Side-chain changes in a minibinder designed against EutN

The target was the ethanolamine utilization protein EutN, with this sequence: MVTARLIDNIWATRKAEKLNGMKLMIAEIVGGSRDGERMIVCDVIGAGIGDRVIITTGSAARRMLEDDAIPVDAAVIGIIDESCESV

The starting design was a helical minibinder of 93 residues: SDEEEVRAIIRLYASIADEMLKEAKKPETRRMIEKHGYSADESISYIEKAKEAAKEKSPGRALSYLAKAMRDRKAHKRLLAIATRHLEEFVNQ

Structure prediction before any mutation:
């Protein structure tokens, strides 16, 4: 499980129909040994570019999407609202 | 394991929903939501649906309902603060 910042969308094609209501984004990992690494994540909640998020990976990510056949390995599980942090 | 992480995520959403429900019923929080053009009763309805989804072991639906309950950063600031605190504690354990 990692904290990351969403930095771009990658779902600009008509293939989004198979993932109905889901979008793929590029996340940049924040903190830890993987700081600065980028990964593809699925977002079902409408998080946007610039949002800080928590990401789960592997079969836990597919459980969040409720479809084990979907070929994704990472999903957003929450948005950290930076408006509540003064530092 | 992944199943332990899914169970922990379900418990996380249940805890968030419980605290958000108490907060959404407070007069000051209801006034803040209504002041910005949103329905406090609509937020409460979505939070209750999130609780039911967590009981049904459906973390994706629980998350989706929580997001709908707090979709405006100004109107739902107090609800967002609750969710943020729980998420930060969860990731820092």
């Amino acid at each position: 499980m990692v904290t990351a910042r969403l930095i771009d969308n990658i779902w600009a094609t008509r293939k989004a129909e198979k993932l109905n209501g889901m979008k793929l984004m590029i996340a940049e990992i924040v903190g830890g040994s993987r700081d600065g690494e980028r990964m593809i994540v699925c977002d079902v909640i409408g998080a946007g570019i610039g949002d800080r998020v928590i990401i789960t990976t592997g079969s836990a990510a597919r459980r969040m999407l409720e479809d084990d056949a979907i070929p994704v390995d990472a999903a957003v599980i929450g948005i950290i609202d930076e408006s509540c942090e003064s530092v | 394991s992944d199943e332990e992480e899914v169970r922990a995520i379900i418990r996380l959403y249940a805890s968030i929903a419980d605290e958000m429900l108490k907060e959404a019923k407070k007069p000051e929080t209801r006034r803040m939501i209504e002041k910005h053009g949103y329905s406090a009763d609509e937020s409460i309805s979505y939070i209750e649906k999130a609780k039911e989804a967590a009981k049904e072991k459906s973390p994706g639906r629980a998350l989706s309902y929580l997001a709908k309950a707090m979709r405006d950063r100004k109107a739902h600031k107090r609800l967002l603060a609750i969710a943020t605190r729980h998420l930060e504690e969860f990731v820092n354990q």

Every structure and outcome here was computed, and none was measured at the bench.

In the starting model, the binder met the target mainly through its first, fourth and fifth helices. The first lay across the target's Thr56 and Ile77, both on strands, and a helical stretch carrying Ser59, Ala60, Arg63 and Met64. The fourth shared part of that surface and reached the target's Ile45, in a loop. The fifth covered the target's Met1, Ile54, Gly78, Ile80 and Asp81. Each round made one mutation in the best design so far, which we will call the baseline.

Round one changed leucine 63 to valine, and the variant performed about as well as the baseline in silico. From the binder's fourth helix, leucine had touched the target's Ile45, Met64 and Ile77, whereas the shorter valine reached only Ile45. New contacts elsewhere, including a salt bridge from binder Arg73 to target Glu82, may have made up the difference. Leucine stayed.

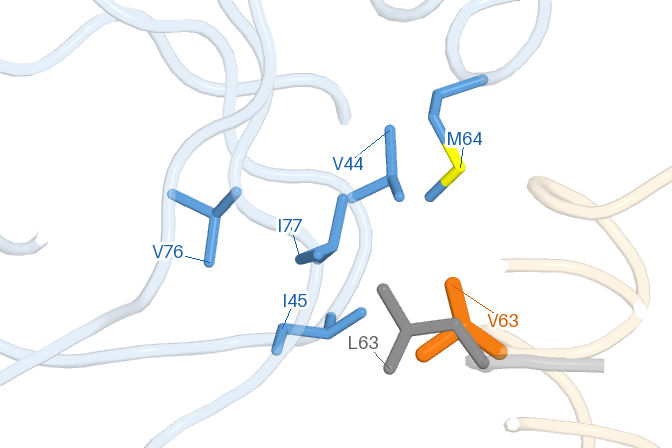
Leucine 63 to valine, with the old side chain in gray, the new one in orange, and target residues including Ile45, Met64 and Ile77 in blue. These views use one predicted model apiece and draw its polar contacts as dashes; the text counts only contacts that most of the models share.

In round two, glutamate 5 to lysine underperformed by a wide margin. The glutamate, on the binder's first helix, had rested against target Met1 and formed a hydrogen bond with target Thr56. With lysine, the binder could not be placed reliably on the target. Reversing the charge and replacing a hydrogen-bond acceptor with a donor may have removed an anchor for this helix.

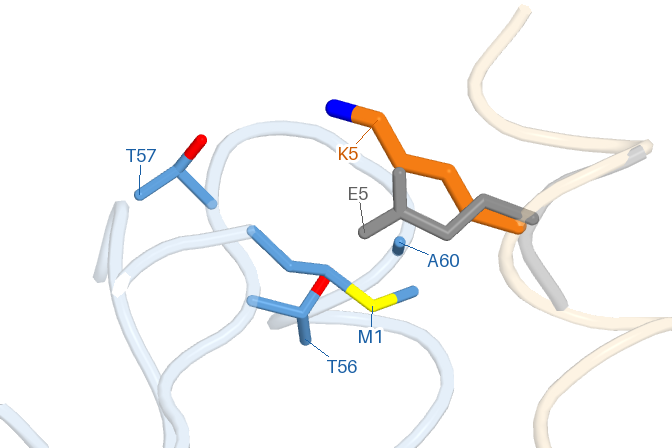
Glutamate 5 to lysine, beside the target's Met1, Thr56, Thr57 and Ala60.

Round three took serine 64 to arginine, which outperformed the baseline in silico. The small serine, on the fourth helix, had no consistent partner, but arginine lay against the target's Val44. Binder Ile9 also gained contact with target Met64. Arginine has a long hydrocarbon stem beneath its charged tip, and that reach probably let it cover nonpolar surface that serine could not. Arg64 became part of the baseline.

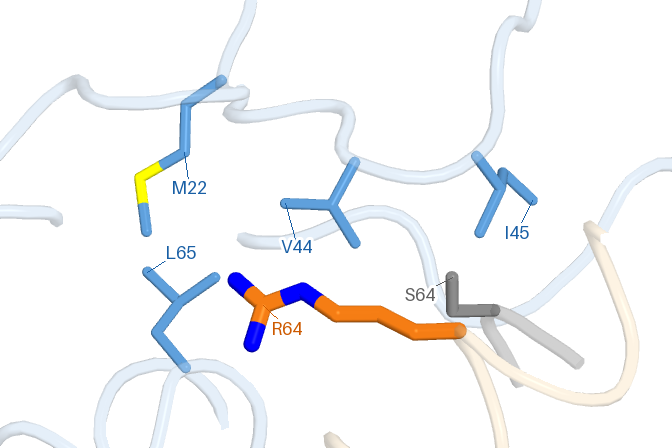
Serine 64 to arginine, with the target's Met22, Val44, Ile45 and Leu65.

Glutamate 5 to leucine, in round four, underperformed this new baseline. Leucine kept the contact with target Met1 and added target Ala60, but it could not hydrogen-bond to the target's Thr56, and binder Ile9 lost touch with that threonine too. Together with the lysine result, this suggested that the position needed glutamate's polar interaction more than extra hydrophobic surface.

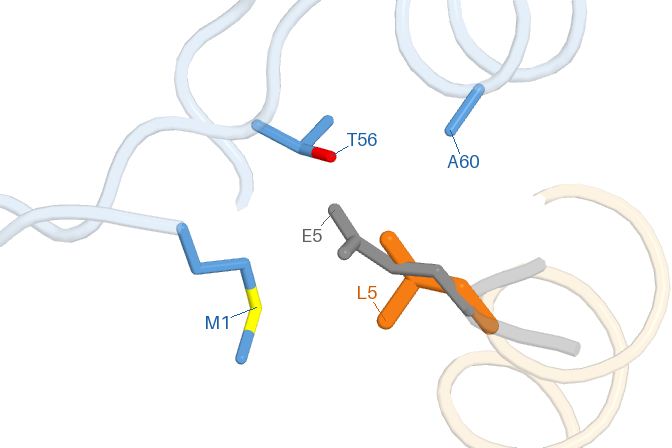
Glutamate 5 to leucine, near the target's Met1, Thr56 and Ala60.

When round five changed tyrosine 13 to phenylalanine, the design underperformed in silico. On the first helix, tyrosine had leaned on the target's Met64 and Ile77 and hydrogen-bonded to the backbone of Ile77. Phenylalanine, the same ring without the hydroxyl, retained only Met64. The hydroxyl seemed to have fastened the ring to the target's strand, and salt bridges that appeared elsewhere did not make good the loss.

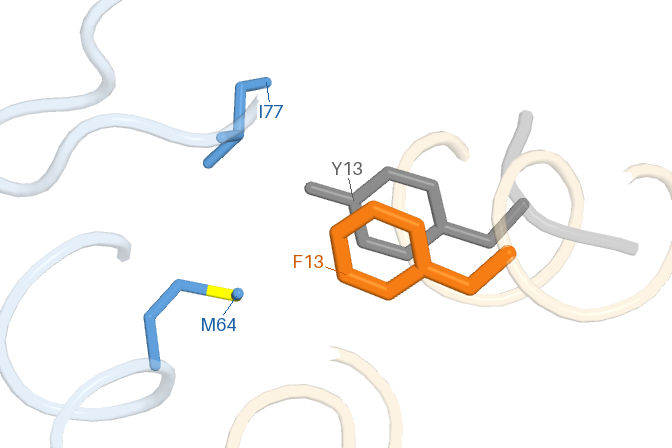
Tyrosine 13 to phenylalanine, with the target's Met64 and Ile77.

Round six, isoleucine 9 to arginine, underperformed severely. This first-helix isoleucine had sat among the target's Thr56, Met64 and Ile77. The arginine variant gave no trustworthy arrangement of the complex, so its contacts could not be read. A likely explanation is that a long, charged side chain fitted poorly in a largely nonpolar spot, where it would have to shed water.

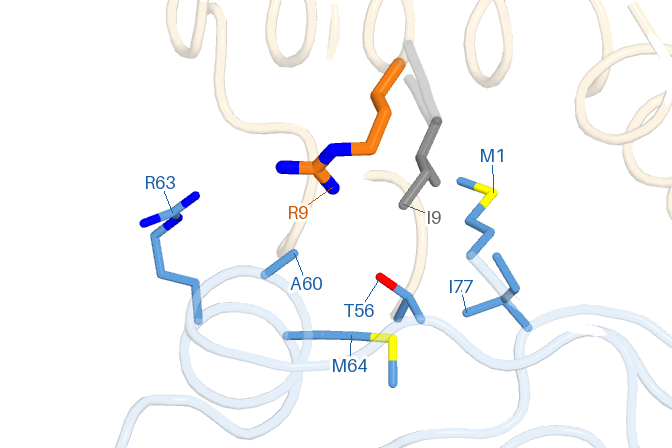
Isoleucine 9 to arginine, among target residues including Thr56, Met64 and Ile77.

In round seven the mutation was phenylalanine 90 to glutamate, and it fell far below the baseline in silico. The ring, near the end of the binder's fifth helix, had lain against the target's Met1. With glutamate there, the binder's position became uncertain. Aromatic rings pair well with methionine, and a carboxylate was presumably a poor substitute.

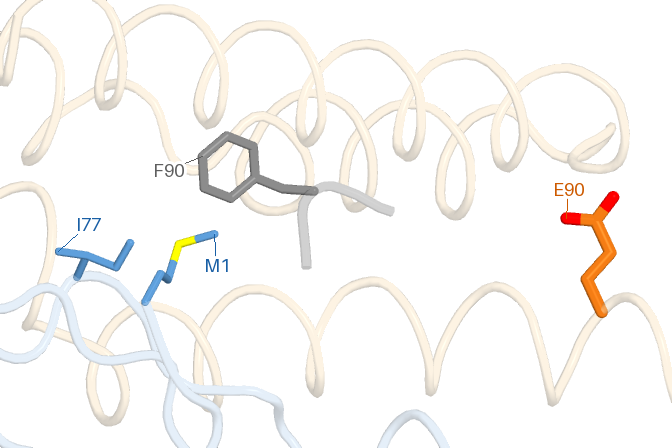
Phenylalanine 90 to glutamate, with the variant superimposed on the earlier design's pose beside the target's Met1 and Ile77.

Round eight changed leucine 63 to phenylalanine, and the result underperformed. The ring kept leucine's partners on the target, Ile45, Met64 and Ile77, and extended to Val44, Val76 and Gly78. Meanwhile, binder Ile9 lost target Met64, and binder Thr84 lost target Ile80. Since the smaller valine had been tolerated here, the position may have had a size limit, beyond which local gains disturbed the fit of the other helices.

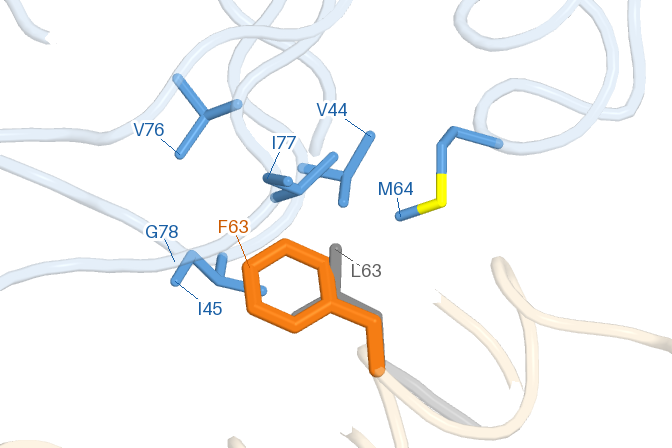
Leucine 63 to phenylalanine, with the target's Val44, Ile45, Met64, Val76, Ile77 and Gly78.

Valine 6 to tryptophan followed in round nine and underperformed heavily. Valine, on the first helix, had fitted against the target's Ala60 and Arg63, and tryptophan touched these as well as Met64. Over on the fifth helix, however, binder Thr84 lost both its contact with target Ile80 and its hydrogen bond to the backbone of target Asp81. The bulky ring may have acted as a wedge, altering how the whole binder sat.

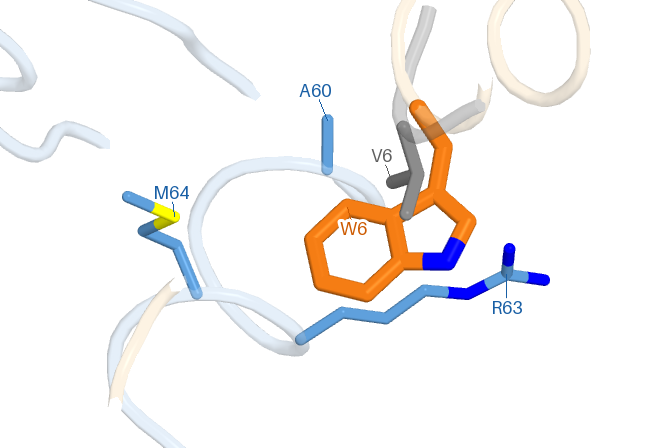
Valine 6 to tryptophan, beside the target's Ala60, Arg63 and Met64.

Round ten, serine 58 to arginine, came out level with the baseline. The serine, in a binder loop, had only grazed the target's Glu66, while arginine formed a salt bridge with it. Elsewhere, binder Thr84 lost its hydrogen bond to target Asp81, and binder Glu88 was no longer close to the like-charged target Glu85. These effects may have cancelled, and the mutation was not kept.

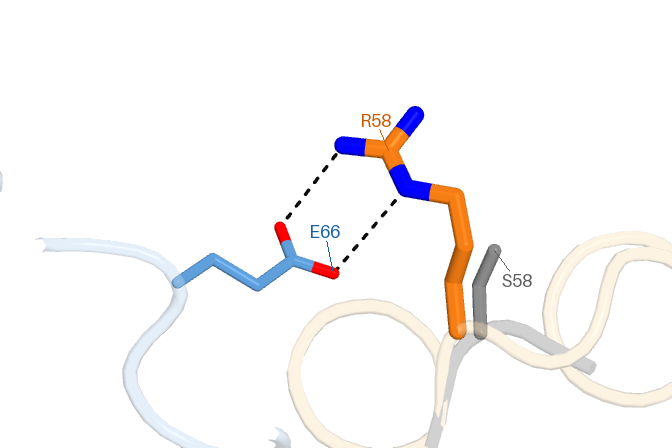
Serine 58 to arginine, with the target's Glu66.

With leucine 80 to tryptophan, round eleven outperformed the baseline in silico. From the fifth helix, leucine had made only glancing contact with the target's Asp81 and Cys84. Tryptophan settled against target Ile79 and Asp81, although binder Ile9 lost contact with target Met64. In contrast to positions 6 and 63, this one apparently had unused room that a broad ring could fill. Trp80 was carried forward alongside Arg64.

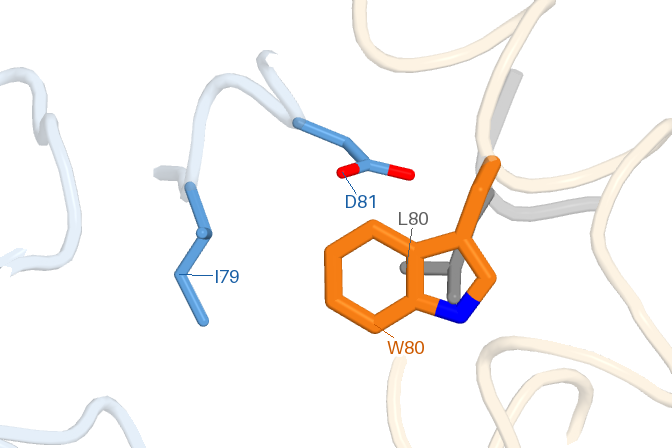
Leucine 80 to tryptophan, next to the target's Ile79 and Asp81.

Round twelve tried serine 58 to arginine on the updated baseline, and it made no appreciable difference. Once more a faint touch on target Glu66 became a salt bridge, this time with nothing lost elsewhere. Charge pairs compete with water, and holding a flexible arginine still has a cost, which may be why this pair added so little.

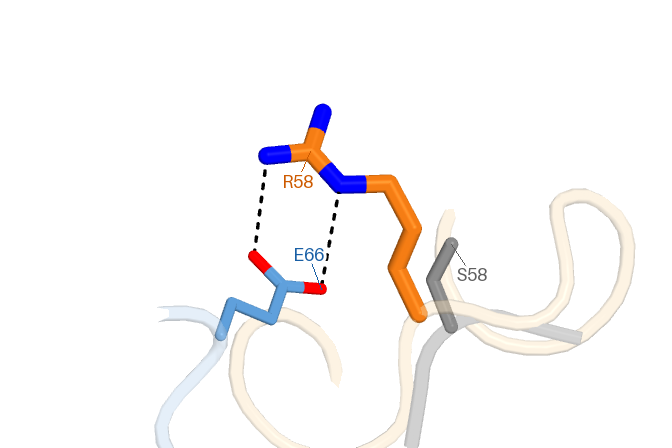
Serine 58 to arginine in the Trp80 design, with the target's Glu66.

In round thirteen, serine 43 to alanine roughly matched the baseline. The position lay on the binder's third helix, and neither side chain made lasting contact with the target. Alanine generally favors a helix more than serine does, but no benefit showed, and serine was retained.

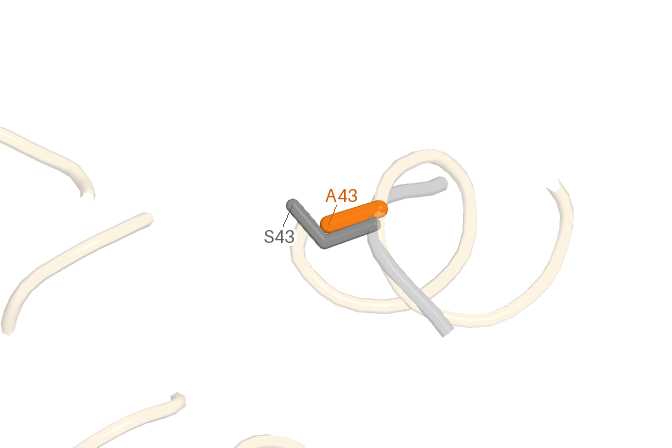
Serine 43 to alanine, with no target residue near enough to be drawn.

Round fourteen changed arginine 31 to lysine and left performance in silico essentially unchanged. This second-helix position had no steady partner on the target before or after. The mutation also preserved the positive charge, so it probably altered little that the target could sense. The baseline stood.

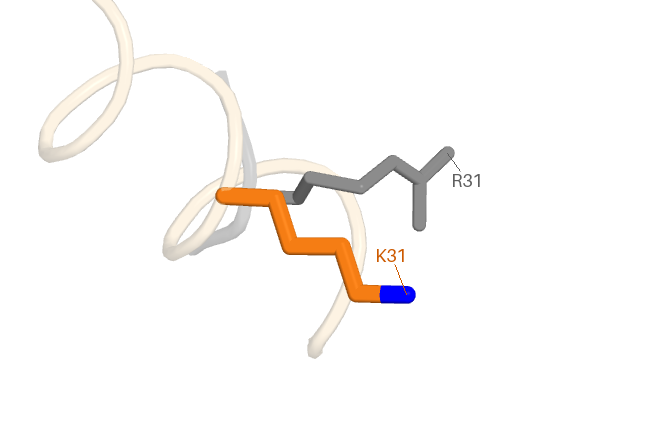
Arginine 31 to lysine, with no target residue within drawing range.

Aspartate 2 to lysine, in round fifteen, finished about even with the baseline. At the start of the first helix, aspartate had hydrogen-bonded to the side chain and backbone of the target's Ser59. Lysine made corresponding bonds to target Thr57 instead. The tip of the chain seemed free to exchange one polar partner for another, even through a charge reversal. Aspartate remained.

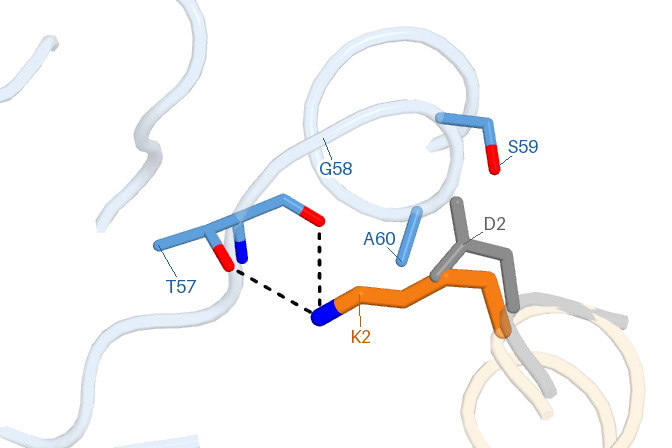
Aspartate 2 to lysine, near the target's Thr57, Gly58, Ser59 and Ala60.

Round sixteen took alanine 14 to glycine, which neither outperformed nor underperformed the baseline. Although it sat next to Tyr13 on the binder's first helix, this position did not engage the target in either form. Glycine tends to loosen helices, but no such penalty was evident. The mutation was set aside.

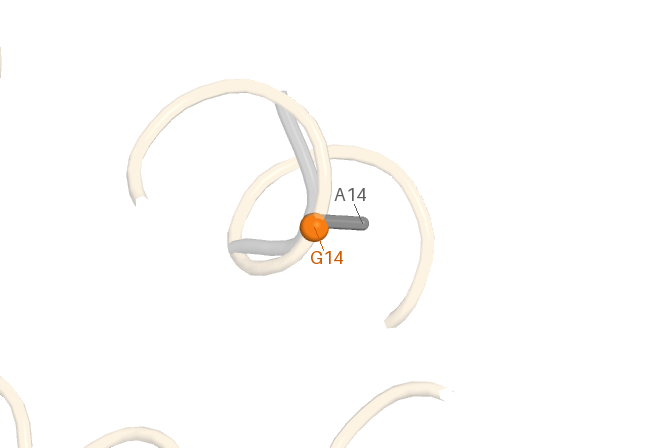
Alanine 14 to glycine, with no target residue close enough to appear.

In round seventeen, valine 91 to isoleucine performed on a par with the baseline. Both branched side chains, at the end of the fifth helix, rested on the target's Ile54, so they appeared to do the same job. Binder Ile9 regained target Met64, and binder Arg64 formed a salt bridge with target Glu66, but those additions brought no clear advantage. Valine stayed.

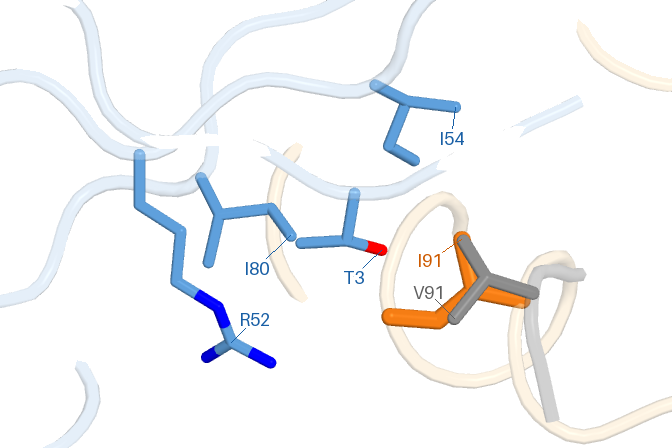
Valine 91 to isoleucine, with the target's Thr3, Arg52, Ile54 and Ile80.

The mutation in round eighteen was arginine 61 to glutamine, and the outcome was close to a tie. From the fourth helix, each side chain merely brushed the target's Glu66. The arginine's charge had probably contributed little through so slight a contact, and the baseline was left as it was.

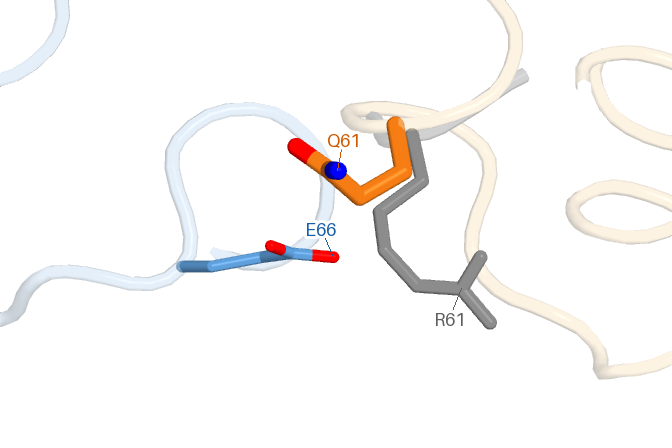
Arginine 61 to glutamine, beside the target's Glu66.

Round nineteen changed glutamate 88 to lysine, and the variant outperformed the baseline in silico. The fifth-helix glutamate had touched target Ile80 while sitting near another negative charge, target Glu85. Lysine kept the Ile80 contact, lay against target Glu82, and formed salt bridges with both Glu82 and Glu85. Turning a likely repulsion into an attraction was the simplest explanation. Elsewhere, binder Arg64 paired with target Asp68, binder Arg73 paired with target Asp81, and binder Ile9 returned to target Met64. Lys88 was kept.

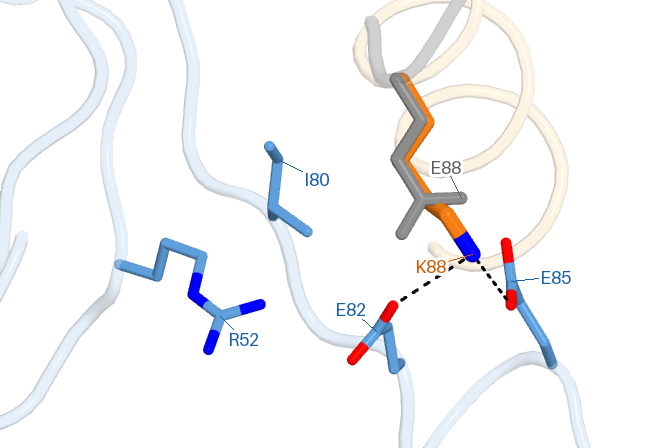
Glutamate 88 to lysine, with the target's Arg52, Ile80, Glu82 and Glu85.

The best design overall combined serine 64 to arginine, leucine 80 to tryptophan and glutamate 88 to lysine. It outperformed the starting design by a large margin in silico, and its interface was predicted with confidence. Its sequence was: SDEEEVRAIIRLYASIADEMLKEAKKPETRRMIEKHGYSADESISYIEKAKEAAKEKSPGRALRYLAKAMRDRKAHKRLWAIATRHLKEFVNQ

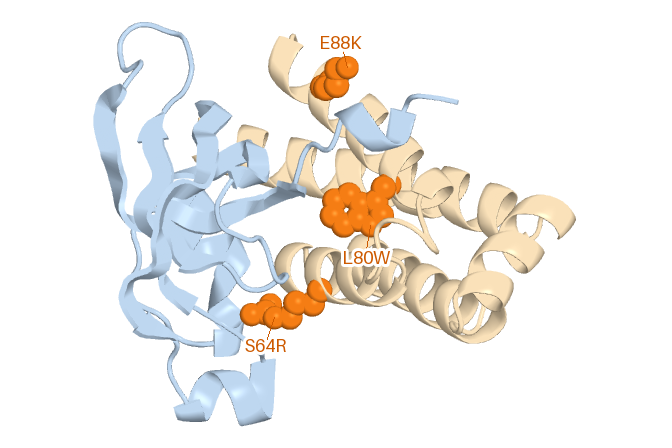
The whole final complex, with the target in pale blue, the binder in pale orange, and the side chains that differ from the start as orange spheres.

So what did this target want from a binder? At the center, the predictions favored nonpolar side chains of modest size: binder Val6 against target Ala60 and Arg63, binder Ile9 against target Thr56, Met64 and Ile77, and leucine or valine at binder position 63 against target Ile45. The fifth helix continued that surface, with Phe90 on target Met1, and Leu87 and a valine or isoleucine at position 91 on target Ile54. The predictions also favored keeping the hydrogen bonds from binder Glu5 to target Thr56 and from binder Tyr13 to the backbone of target Ile77.

Around that center, they favored reach and complementary charge: a long arginine at binder position 64 beside target Val44, a broad tryptophan at position 80 against target Ile79 and Asp81, and a lysine at position 88 facing target Glu82 and Glu85. They were indifferent to the mutations tried at binder positions 2, 14, 31, 43, 58 and 61, even when a new salt bridge formed. The things to avoid, by these predictions, were charges in place of the binder's Ile9 or Phe90, large rings at positions 6 and 63, and replacements that gave up the hydrogen bonds of its Glu5 or Tyr13.